Researcher: The target is a bacterial ParD family antitoxin from a type II toxin-antitoxin system. Its site is two helical stretches and their connecting loop, and the binder is an antibody Fv, numbered sequentially along each chain.

Target: MPANPATVRVDASLVQDLLVRRDELVRAITAGMASGEWDQVMGPFDGLLGAIKRLEESVSVPGRQAS

Starting design: VH: EVQLVQSGAEVKKPGSSVKVSCKASGGSSGIRIASWVRQAPGQGLEWMGVIILIVGDTDYAQKFQGRVTITADESTSTAYMELSSLRSEDTAVYYCARLVISSSGNGVIYWGQGTLVTVSS VL: NFMLTQPHSVSESPGKTVTISCTRSSGKIKSHSVQWYQQRPGSAPTTVIYRGSKRPSGVPDRFSGSIDSSSNSASLTISGLKTEDEADYYCQSYDSDGKGTVFGGGTKLTVL

Predicted structure:
């Protein structure tokens, strides 16, 4: 069963979660640039990295069955 | 320590475009934000725009809106700045500056060596 | 939208102390992070002060920064002046919307 390299299937809720966490990170960075206080940025950053990892894992192709 | 290396000097004609690269090397983890700043001969520093590397979010100075495009390749830790419709007034040294935010909450700014872009007719 | 105003030049003798001012035209200087950069002739800028008063690793403690809310200004103070301190100095801060960046016009420090 050949993979189609042009498309992959994704869970829409994982994509929505990723977009929400991206927006949270951008807002946190914007606030940090204005204030110079960066301690509130690492939580959103870690959240985004987690969302990226979950999405990457969800698009892995399961092992093929022997012929 | 982060080290920033920019692409080499360029000589351009009016009306053309230039794309300058800025690659980070050395132990760098955390959040990386790249700004582009230029300096015309004998003049001060002028901010052009910013990108948040991992997400590609950008903001540009009003003066350059419509002529500047800042992009990034997170996998190579490289930021790019492209300036179009070049004029002689765009002759300057173009710097990248990288804000690196560590897990301890420290934000450190590193500067590239600069790239001279000369626009002559 | 705002401006940061610095003196065009300052000069002082080796061993003495100099202070470079940076006045914000609108919004409160205290509400936004302030950086100071040193630029020697022919070189890229380097950070000498961030967040108004903090020094990056490797910057001597004779460089100090302060904020004065009453004059709406930041100051860079260099004590024990050395000839290698001769450079242009820029302050920098952010607009109230976050990512927008403004540099001061720069100050040429001459060490006589």
């Amino acid at each position: 069963m050949p993979a189609n390299p042009a498309t992959v299937r994704v869970d829409a809720s994982l994509v929505q979660d990723l977009l929400v966490r991206r927006d949270e990170l951008v807002r946190a960075i914007t606030a940090g640039m204005a204030s110079g206080e960066w301690d509130q940025v690492m939580g959103p950053f870690d959240g985004l990295l987690g969302a990226i990892k979950r999405l990457e894992e969800s698009v892995s192709v399961p092992g093929r069955q022997a012929s | 320590e982060v080290q920033l290396v920019q692409s080499g000097a360029e000589v351009k004609k009016p009306g053309s475009s230039v794309k300058v690269s800025c690659k980070a090397s050395g132990g760098s983890s955390g959040i990386r934000i790249a700004s582009w700043v230029r300096q015309a001969p004998g003049q001060g520093l002028e901010w052009m725009g910013v990108i948040i590397l991992i997400v590609g979010d950008t903001d540009y100075a009003q003066k350059f809106q419509g002529r500047v495009t800042i992009t990034a390749d997170e996998s190579t830790s490289t930021a790019y700045m492209e300036l179009s419709s070049l004029r002689s007034e765009d002759t300057a040294v173009y710097y990248c500056a990288r804000l690196v935010i560590s897990s301890s909450g420290n934000g450190v700014i590193y500067w590239g060596q600069g790239t001279l872009v000369t626009v002559s007719s | 939208n705002f401006m940061l105003t610095q003196p065009h030049s300052v000069s002082e003798s080796p061993g003495k102390t100099v202070t470079i001012s940076c006045t914000r035209s609108s919004g409160k200087i205290k509400s936004h992070s302030v950086q100071w950069y040193q630029q020697r002739p022919g070189s890229a800028p380097t950070t000498v002060i961030y967040r108004g008063s903090k020094r990056p690793s490797g910057v001597p403690d004779r460089f100090s920064g302060s904020i004065d809310s009453s004059s709406n200004s930041a100051s860079l103070t260099i004590s024990g002046l050395k000839t290698e301190d001769e450079a242009d100095y820029y302050c920098q801060s952010y607009d109230s919307d976050g990512k927008g960046t403004v540099f001061g016009g720069g100050t040429k420090l001459t060490v006589l």

Modeller: The target's helices offer hydrophobic side chains, including V26, I29, M33, V41, M42 and F45, while its loop carries G36, E37 and W38. Every structure and outcome here is computed, not measured.

Researcher: Light G98 lightly brushes target T30, M33 and A34. What does light G98H do?

Modeller: It is predicted to improve binding, and this mutant becomes the working design. The histidine has no lasting contact with the target, so the contacts don't explain the gain.

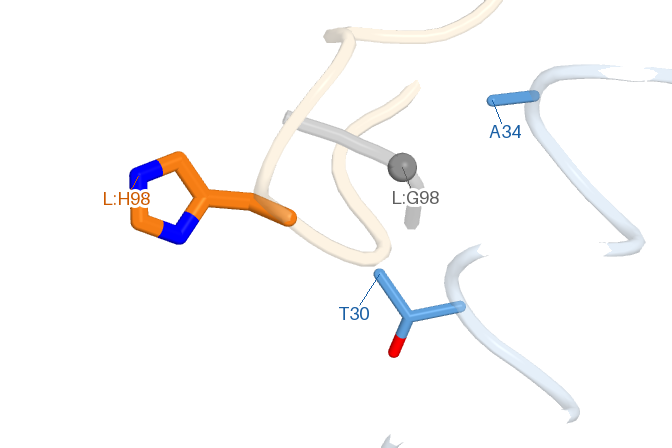
Light G98H near target T30 and A34, with the old side chain gray, the new one orange and target residues blue. Dashes in these pictures mark polar contacts in a single prediction; the text follows the consensus of the predictions, so the two can differ.

Researcher: Light S33 shares a backbone-to-backbone hydrogen bond with target A34, light Y94 rests on target M33, and light S96 grazes target A34. How does light S33N/Y94T/S96M fare?

Modeller: It is computed to be unfavorable. Asparagine still bonds to the target's A34 backbone and methionine meets target T30 and A34, but threonine hardly reaches target M33. Losing the aromatic ring may outweigh the added contact, though no replacement is isolated.

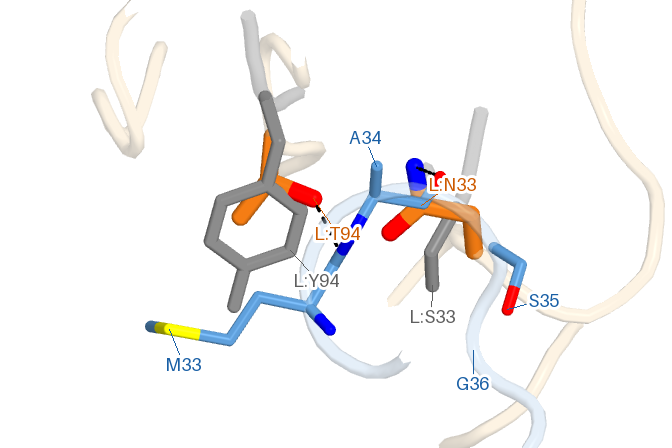
Light S33N/Y94T with target M33, A34, S35 and G36.

Researcher: Heavy I31, in CDR-H1, nestles against target V41, M42 and F45. What about heavy I31Y?

Modeller: It is predicted to impair binding severely. Tyrosine holds no stable target contact, although light R51 gains packing against target E37. The large, polar-tipped ring probably cannot fit this hydrophobic patch as isoleucine does.

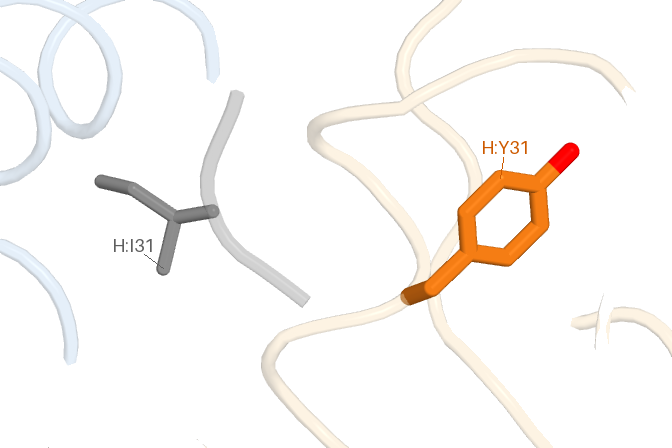
Heavy I31Y, with the old binder laid onto the new pose and no target residue close enough to draw.

Researcher: Heavy L99 lies against target W38, heavy S103 skims target M42, and light Y94 covers target M33. And heavy L99A/heavy S103I/light Y94L?

Modeller: That mutant is far inferior by the score. Alanine loses target W38, while the other replacements keep the old contacts. Heavy I33 and I52 also lose target I29 and V26, respectively. Shortening heavy L99 may loosen the hydrophobic core, but its share is uncertain.

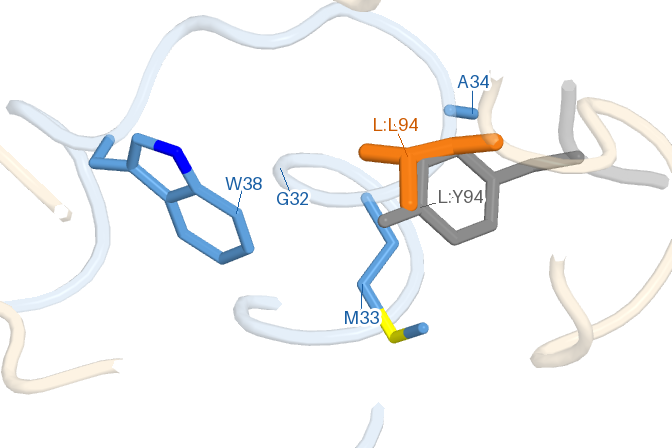
Light Y94L with target G32, M33, A34 and W38.

Researcher: Does heavy I31M suit the isoleucine's patch of target V41, M42 and F45?

Modeller: It is predicted to be harmful, though less so than tyrosine. Methionine keeps target V41 and F45 and reaches L25 and I29, but loses M42. The salt bridge from heavy D57 to target R22 also goes. A compact, branched side chain seems to fit better than a longer one.

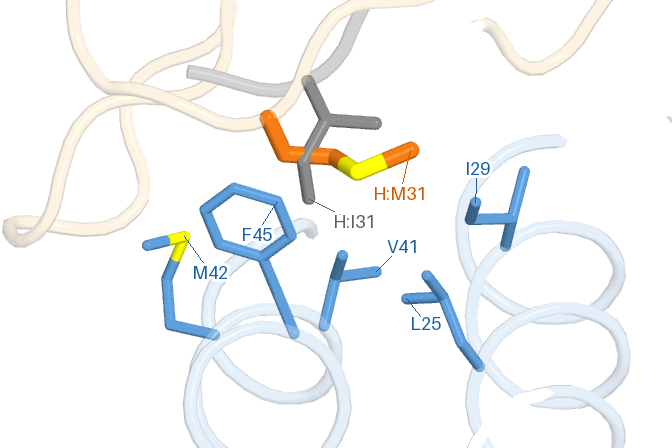
Heavy I31M among target L25, I29, V41, M42 and F45.

Researcher: In the working design, light K99 in CDR-L3 leans on target T30. What happens with light K99Y?

Modeller: It is computed to be unfavorable. Tyrosine settles against target V26 and I29, while heavy I52 loses target V26. The ring may disturb a surface the heavy chain already covers.

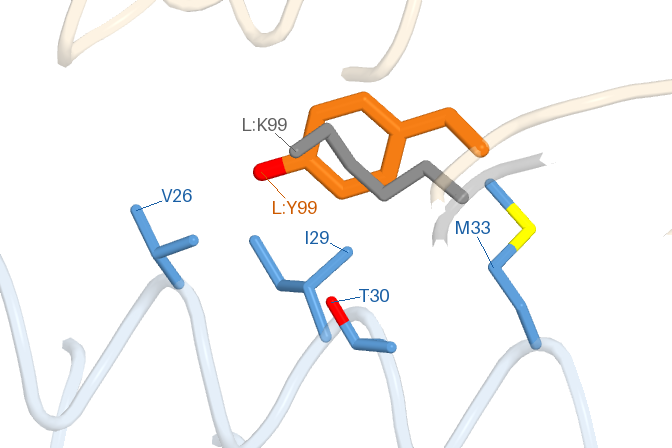
Light K99Y with target V26, I29, T30 and M33.

Researcher: Heavy V55 sits against target R22, and light S33 has its backbone bond to target A34. What of heavy V55W/light S33Y?

Modeller: The pair is predicted to impair binding greatly. The complex cannot be placed reliably, so no new contacts can be read. Two bulky rings replacing small side chains could crowd the interface, but that is conjecture.

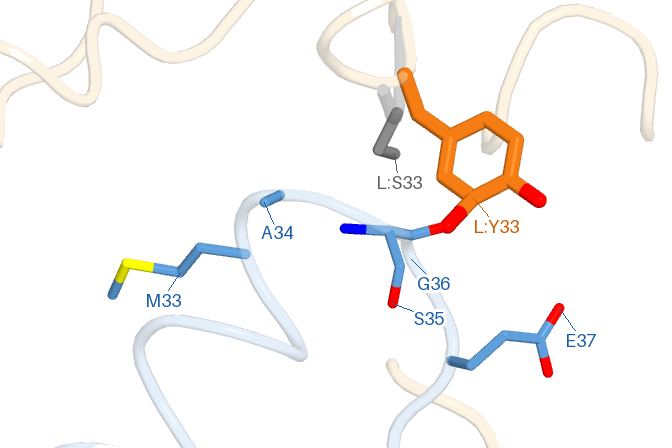
Light S33Y with target M33, A34, S35, G36 and E37.

Researcher: Consider heavy N106A/light S33G/light H98G. Of the old residues, only light S33 holds the target steadily, through that backbone bond.

Modeller: This is superior by the score and becomes the working design, undoing the earlier histidine. Heavy A106 makes no persistent contact, while light G33 and G98 just brush target G36 and T30, respectively. Glycine may let CDR-L1 sit more comfortably against the target's loop despite the lost bond, but the credit belongs to the set.

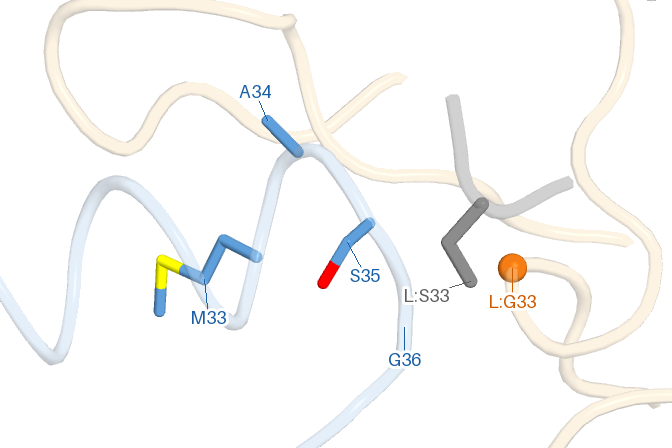
Light S33G beside target M33, A34, S35 and G36.

Researcher: Heavy I52 presses on target V26 and I29, and light G33 grazes target G36. How does heavy I52M/light G33Q compare?

Modeller: It is computed to be strongly unfavorable. Methionine keeps both partners, and glutamine bonds to the target's A34 backbone. Heavy I31 and V55 gain contacts, but heavy I31 loses target M42 and heavy I54 loses target L48. The longer side chains may shift the binder off the second helix.

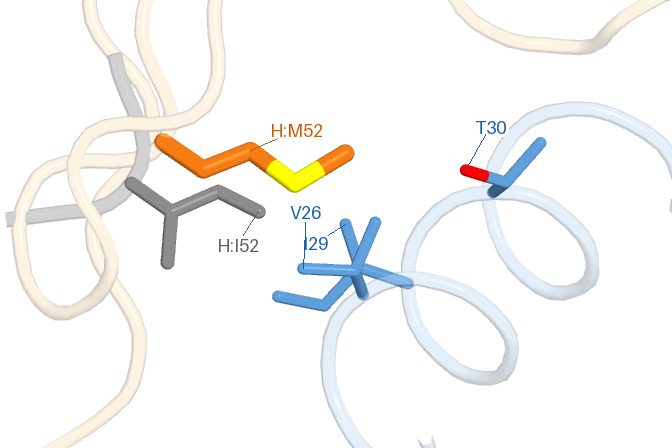
Heavy I52M with target V26, I29 and T30.

Researcher: Heavy R32 has no regular target partner, while heavy I101 in CDR-H3 touches target W38 and V41. What does heavy R32K/I101V do?

Modeller: It is predicted to be helpful, and both replacements join the working design. Lysine stays unengaged, valine keeps target W38 but not V41, and heavy A106 now meets that tryptophan too. Light R51 loses its hydrogen bond to the target's G36 backbone. The smaller valine may let CDR-H3 close around the indole ring, though lysine could also contribute.

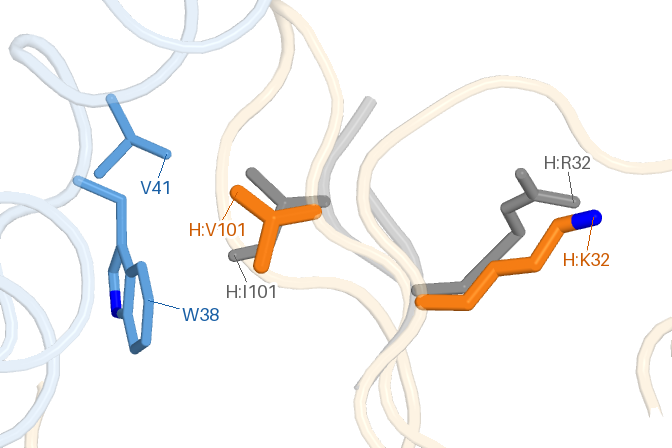
Heavy R32K/I101V with target W38 and V41.

Researcher: Heavy I33 contacts target I29 and M33. Light H32 lies along target G36 and E37, hydrogen-bonding to the latter, and light D95 skims target A34. What about heavy I33V/light H32G/light D95G?

Modeller: It is far inferior by the score. Valine keeps only target M33, light G32 merely brushes target S35 and G36, and light G95 is disengaged. Light K30 and K99 lose target S35 and M33, respectively. Removing histidine's hold on the loop is one plausible cause.

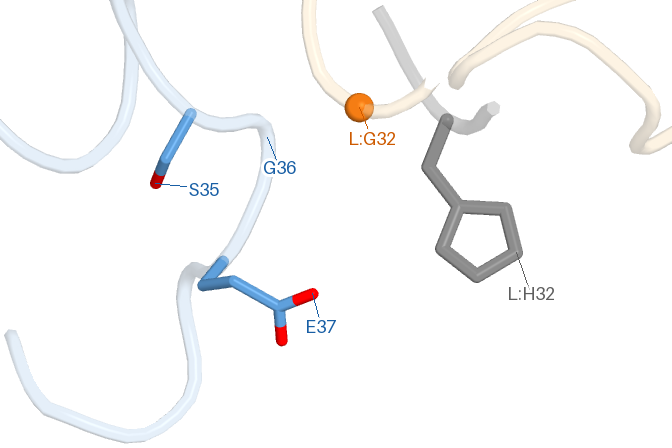
Light H32G with target S35, G36 and E37.

Researcher: Heavy G30 grazes target F45, heavy I33 spans target I29 and M33, and light Y94 shares that methionine. And heavy G30E/heavy I33V/light Y94N?

Modeller: It is predicted to be very harmful. Glutamate only grazes target F45, valine keeps just target I29, and asparagine still meets target M33. CDR-L1 gains hydrogen bonds to the target's backbone, but heavy I54 loses target F45 and heavy A106 loses target W38. Polar groups and a shorter side chain probably serve this hydrophobic face poorly.

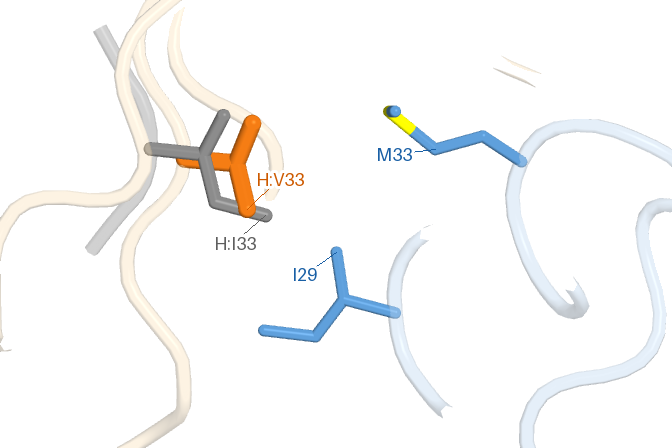
Heavy I33V with target I29 and M33.

Researcher: Beside light Y94 on target M33, light S96 and D97 faintly touch target A34 and T30, respectively. How does light Y94F/S96D/D97N fare?

Modeller: It is predicted to be harmless, with no real gain, so the working design stays. Phenylalanine holds target M33, aspartate still skims target A34, and asparagine has no settled contact. This suggests the tyrosine's ring matters more than its hydroxyl.

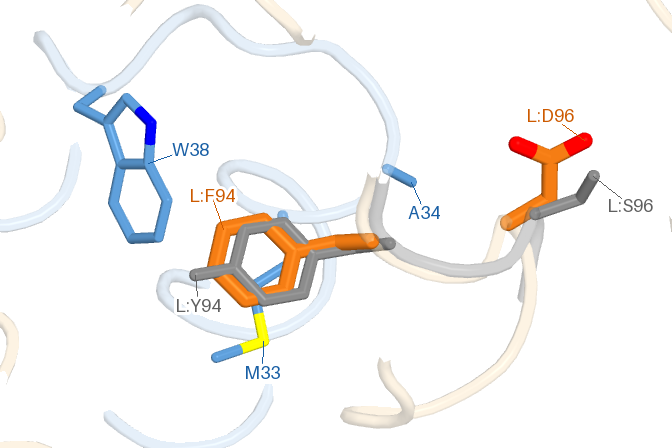
Light Y94F/S96D with target M33, A34 and W38.

Researcher: What about heavy I33V/light H32G alone, where isoleucine touches target I29 and M33, and histidine holds target G36 and E37?

Modeller: It is computed to be highly unfavorable, even with light D95 retained. Valine scarcely reaches either partner, and glycine loses target E37, only brushing S35 and G36. Both truncations probably leave gaps, but their effects cannot be separated.

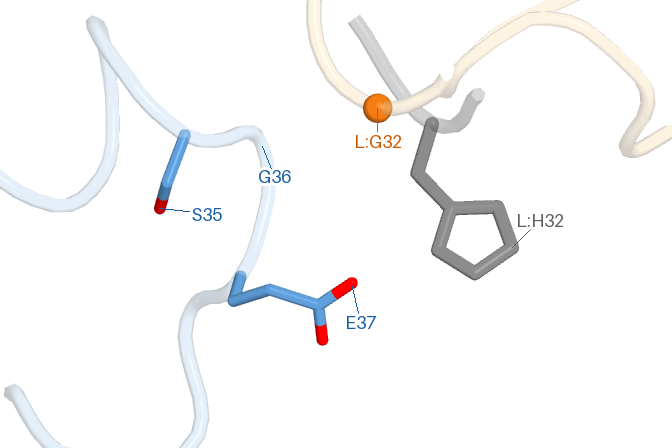
Light H32G beside target S35, G36 and E37.

Researcher: Heavy A106 rests on target W38, and light G33 just reaches target G36. What follows from heavy A106S/light G33S?

Modeller: It is predicted to impair binding sharply. Heavy S106 keeps target W38, and light S33 skims target M33 through G36. Despite gains elsewhere, light H32 loses target E37 and light K30 loses target S35. Even serine may displace CDR-L1, or a hydroxyl may be unwelcome beside the tryptophan.

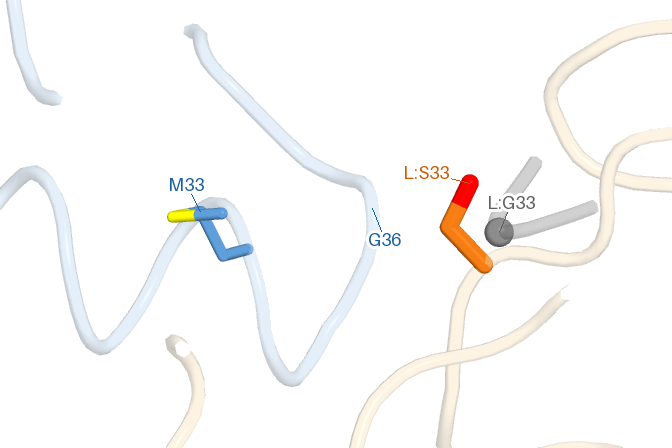
Light G33S with target M33 and G36.

Researcher: Light G33 and D95 brush target G36 and A34, respectively, and light K99 now lies on target M33. What of light G33S/D95G/K99Y?

Modeller: It is markedly inferior by the score. Serine restores the backbone bond to target A34, glycine makes no lasting contact, and tyrosine keeps target M33. Heavy I52 and D57 both lose target V26, partly echoing light K99Y alone, so the ring may again unsettle CDR-H2.

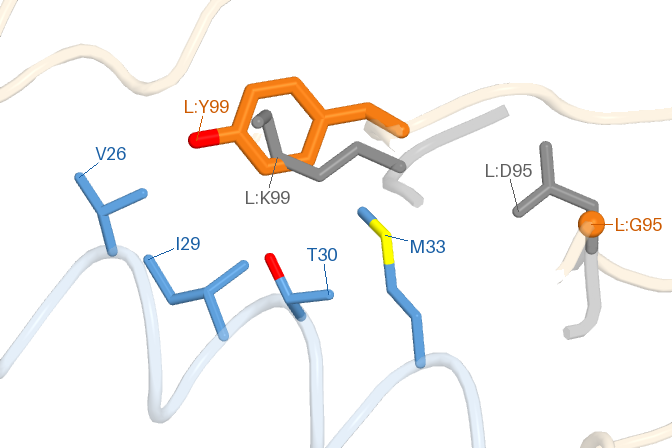
Light D95G/K99Y with target V26, I29, T30 and M33.

Researcher: Heavy V55, in CDR-H2, leans against target R22. What does heavy V55M do?

Modeller: It is predicted to be very harmful. Methionine keeps target R22 and adds L48, but heavy I52 loses target V26. The extra length may push CDR-H2 out of position, which would also fit the mutant carrying tryptophan here.

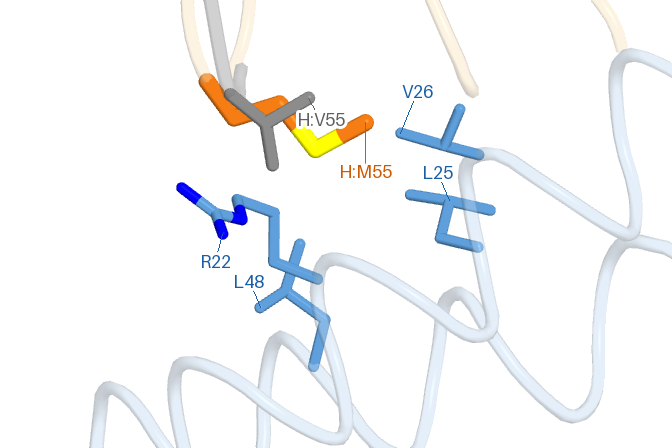
Heavy V55M with target R22, L25, V26 and L48.

Researcher: Which design is best overall?

Modeller: The one carrying heavy R32K/I101V/N106A and light S33G, which is far superior to the start by the score and has a confidently predicted interface.

Its sequence: VH: EVQLVQSGAEVKKPGSSVKVSCKASGGSSGIKIASWVRQAPGQGLEWMGVIILIVGDTDYAQKFQGRVTITADESTSTAYMELSSLRSEDTAVYYCARLVVSSSGAGVIYWGQGTLVTVSS VL: NFMLTQPHSVSESPGKTVTISCTRSSGKIKSHGVQWYQQRPGSAPTTVIYRGSKRPSGVPDRFSGSIDSSSNSASLTISGLKTEDEADYYCQSYDSDGKGTVFGGGTKLTVL

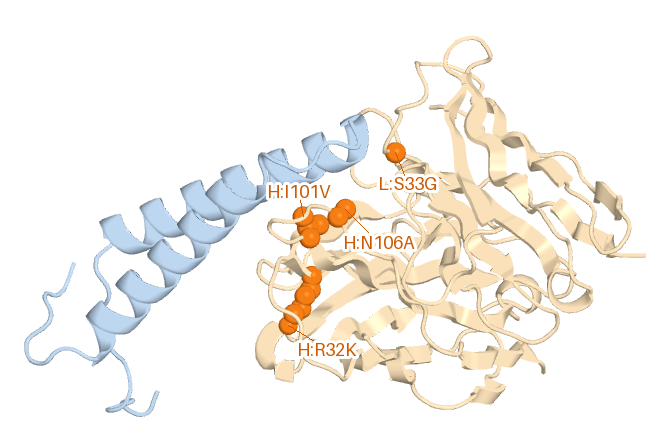
The whole final complex, with the target pale blue, the binder pale orange and side chains that differ from the start as orange spheres.

Researcher: What does this target want from a binder?

Modeller: The predictions favor branched hydrophobic side chains on the helices: heavy I31 on target V41, M42 and F45, heavy I33 and I52 across target V26, I29 and M33, and heavy I54 on target F45, L48 and I52. Target R22 suits compact heavy V55 and a salt bridge from heavy D57. Target W38 takes aliphatic heavy L99, V101 and A106, while target M33 appears to prefer an aromatic ring at light 94.

At the loop, they favor light H32 and R51 as polar partners for target E37, with glycine at light 33, although that evidence comes from contacts and combined replacements. They disfavor longer or bulkier residues at heavy 31 and 55, tyrosine at light 99, and trimming heavy I33 and light H32 together. An added contact is often a poor trade when it dislodges a neighbor.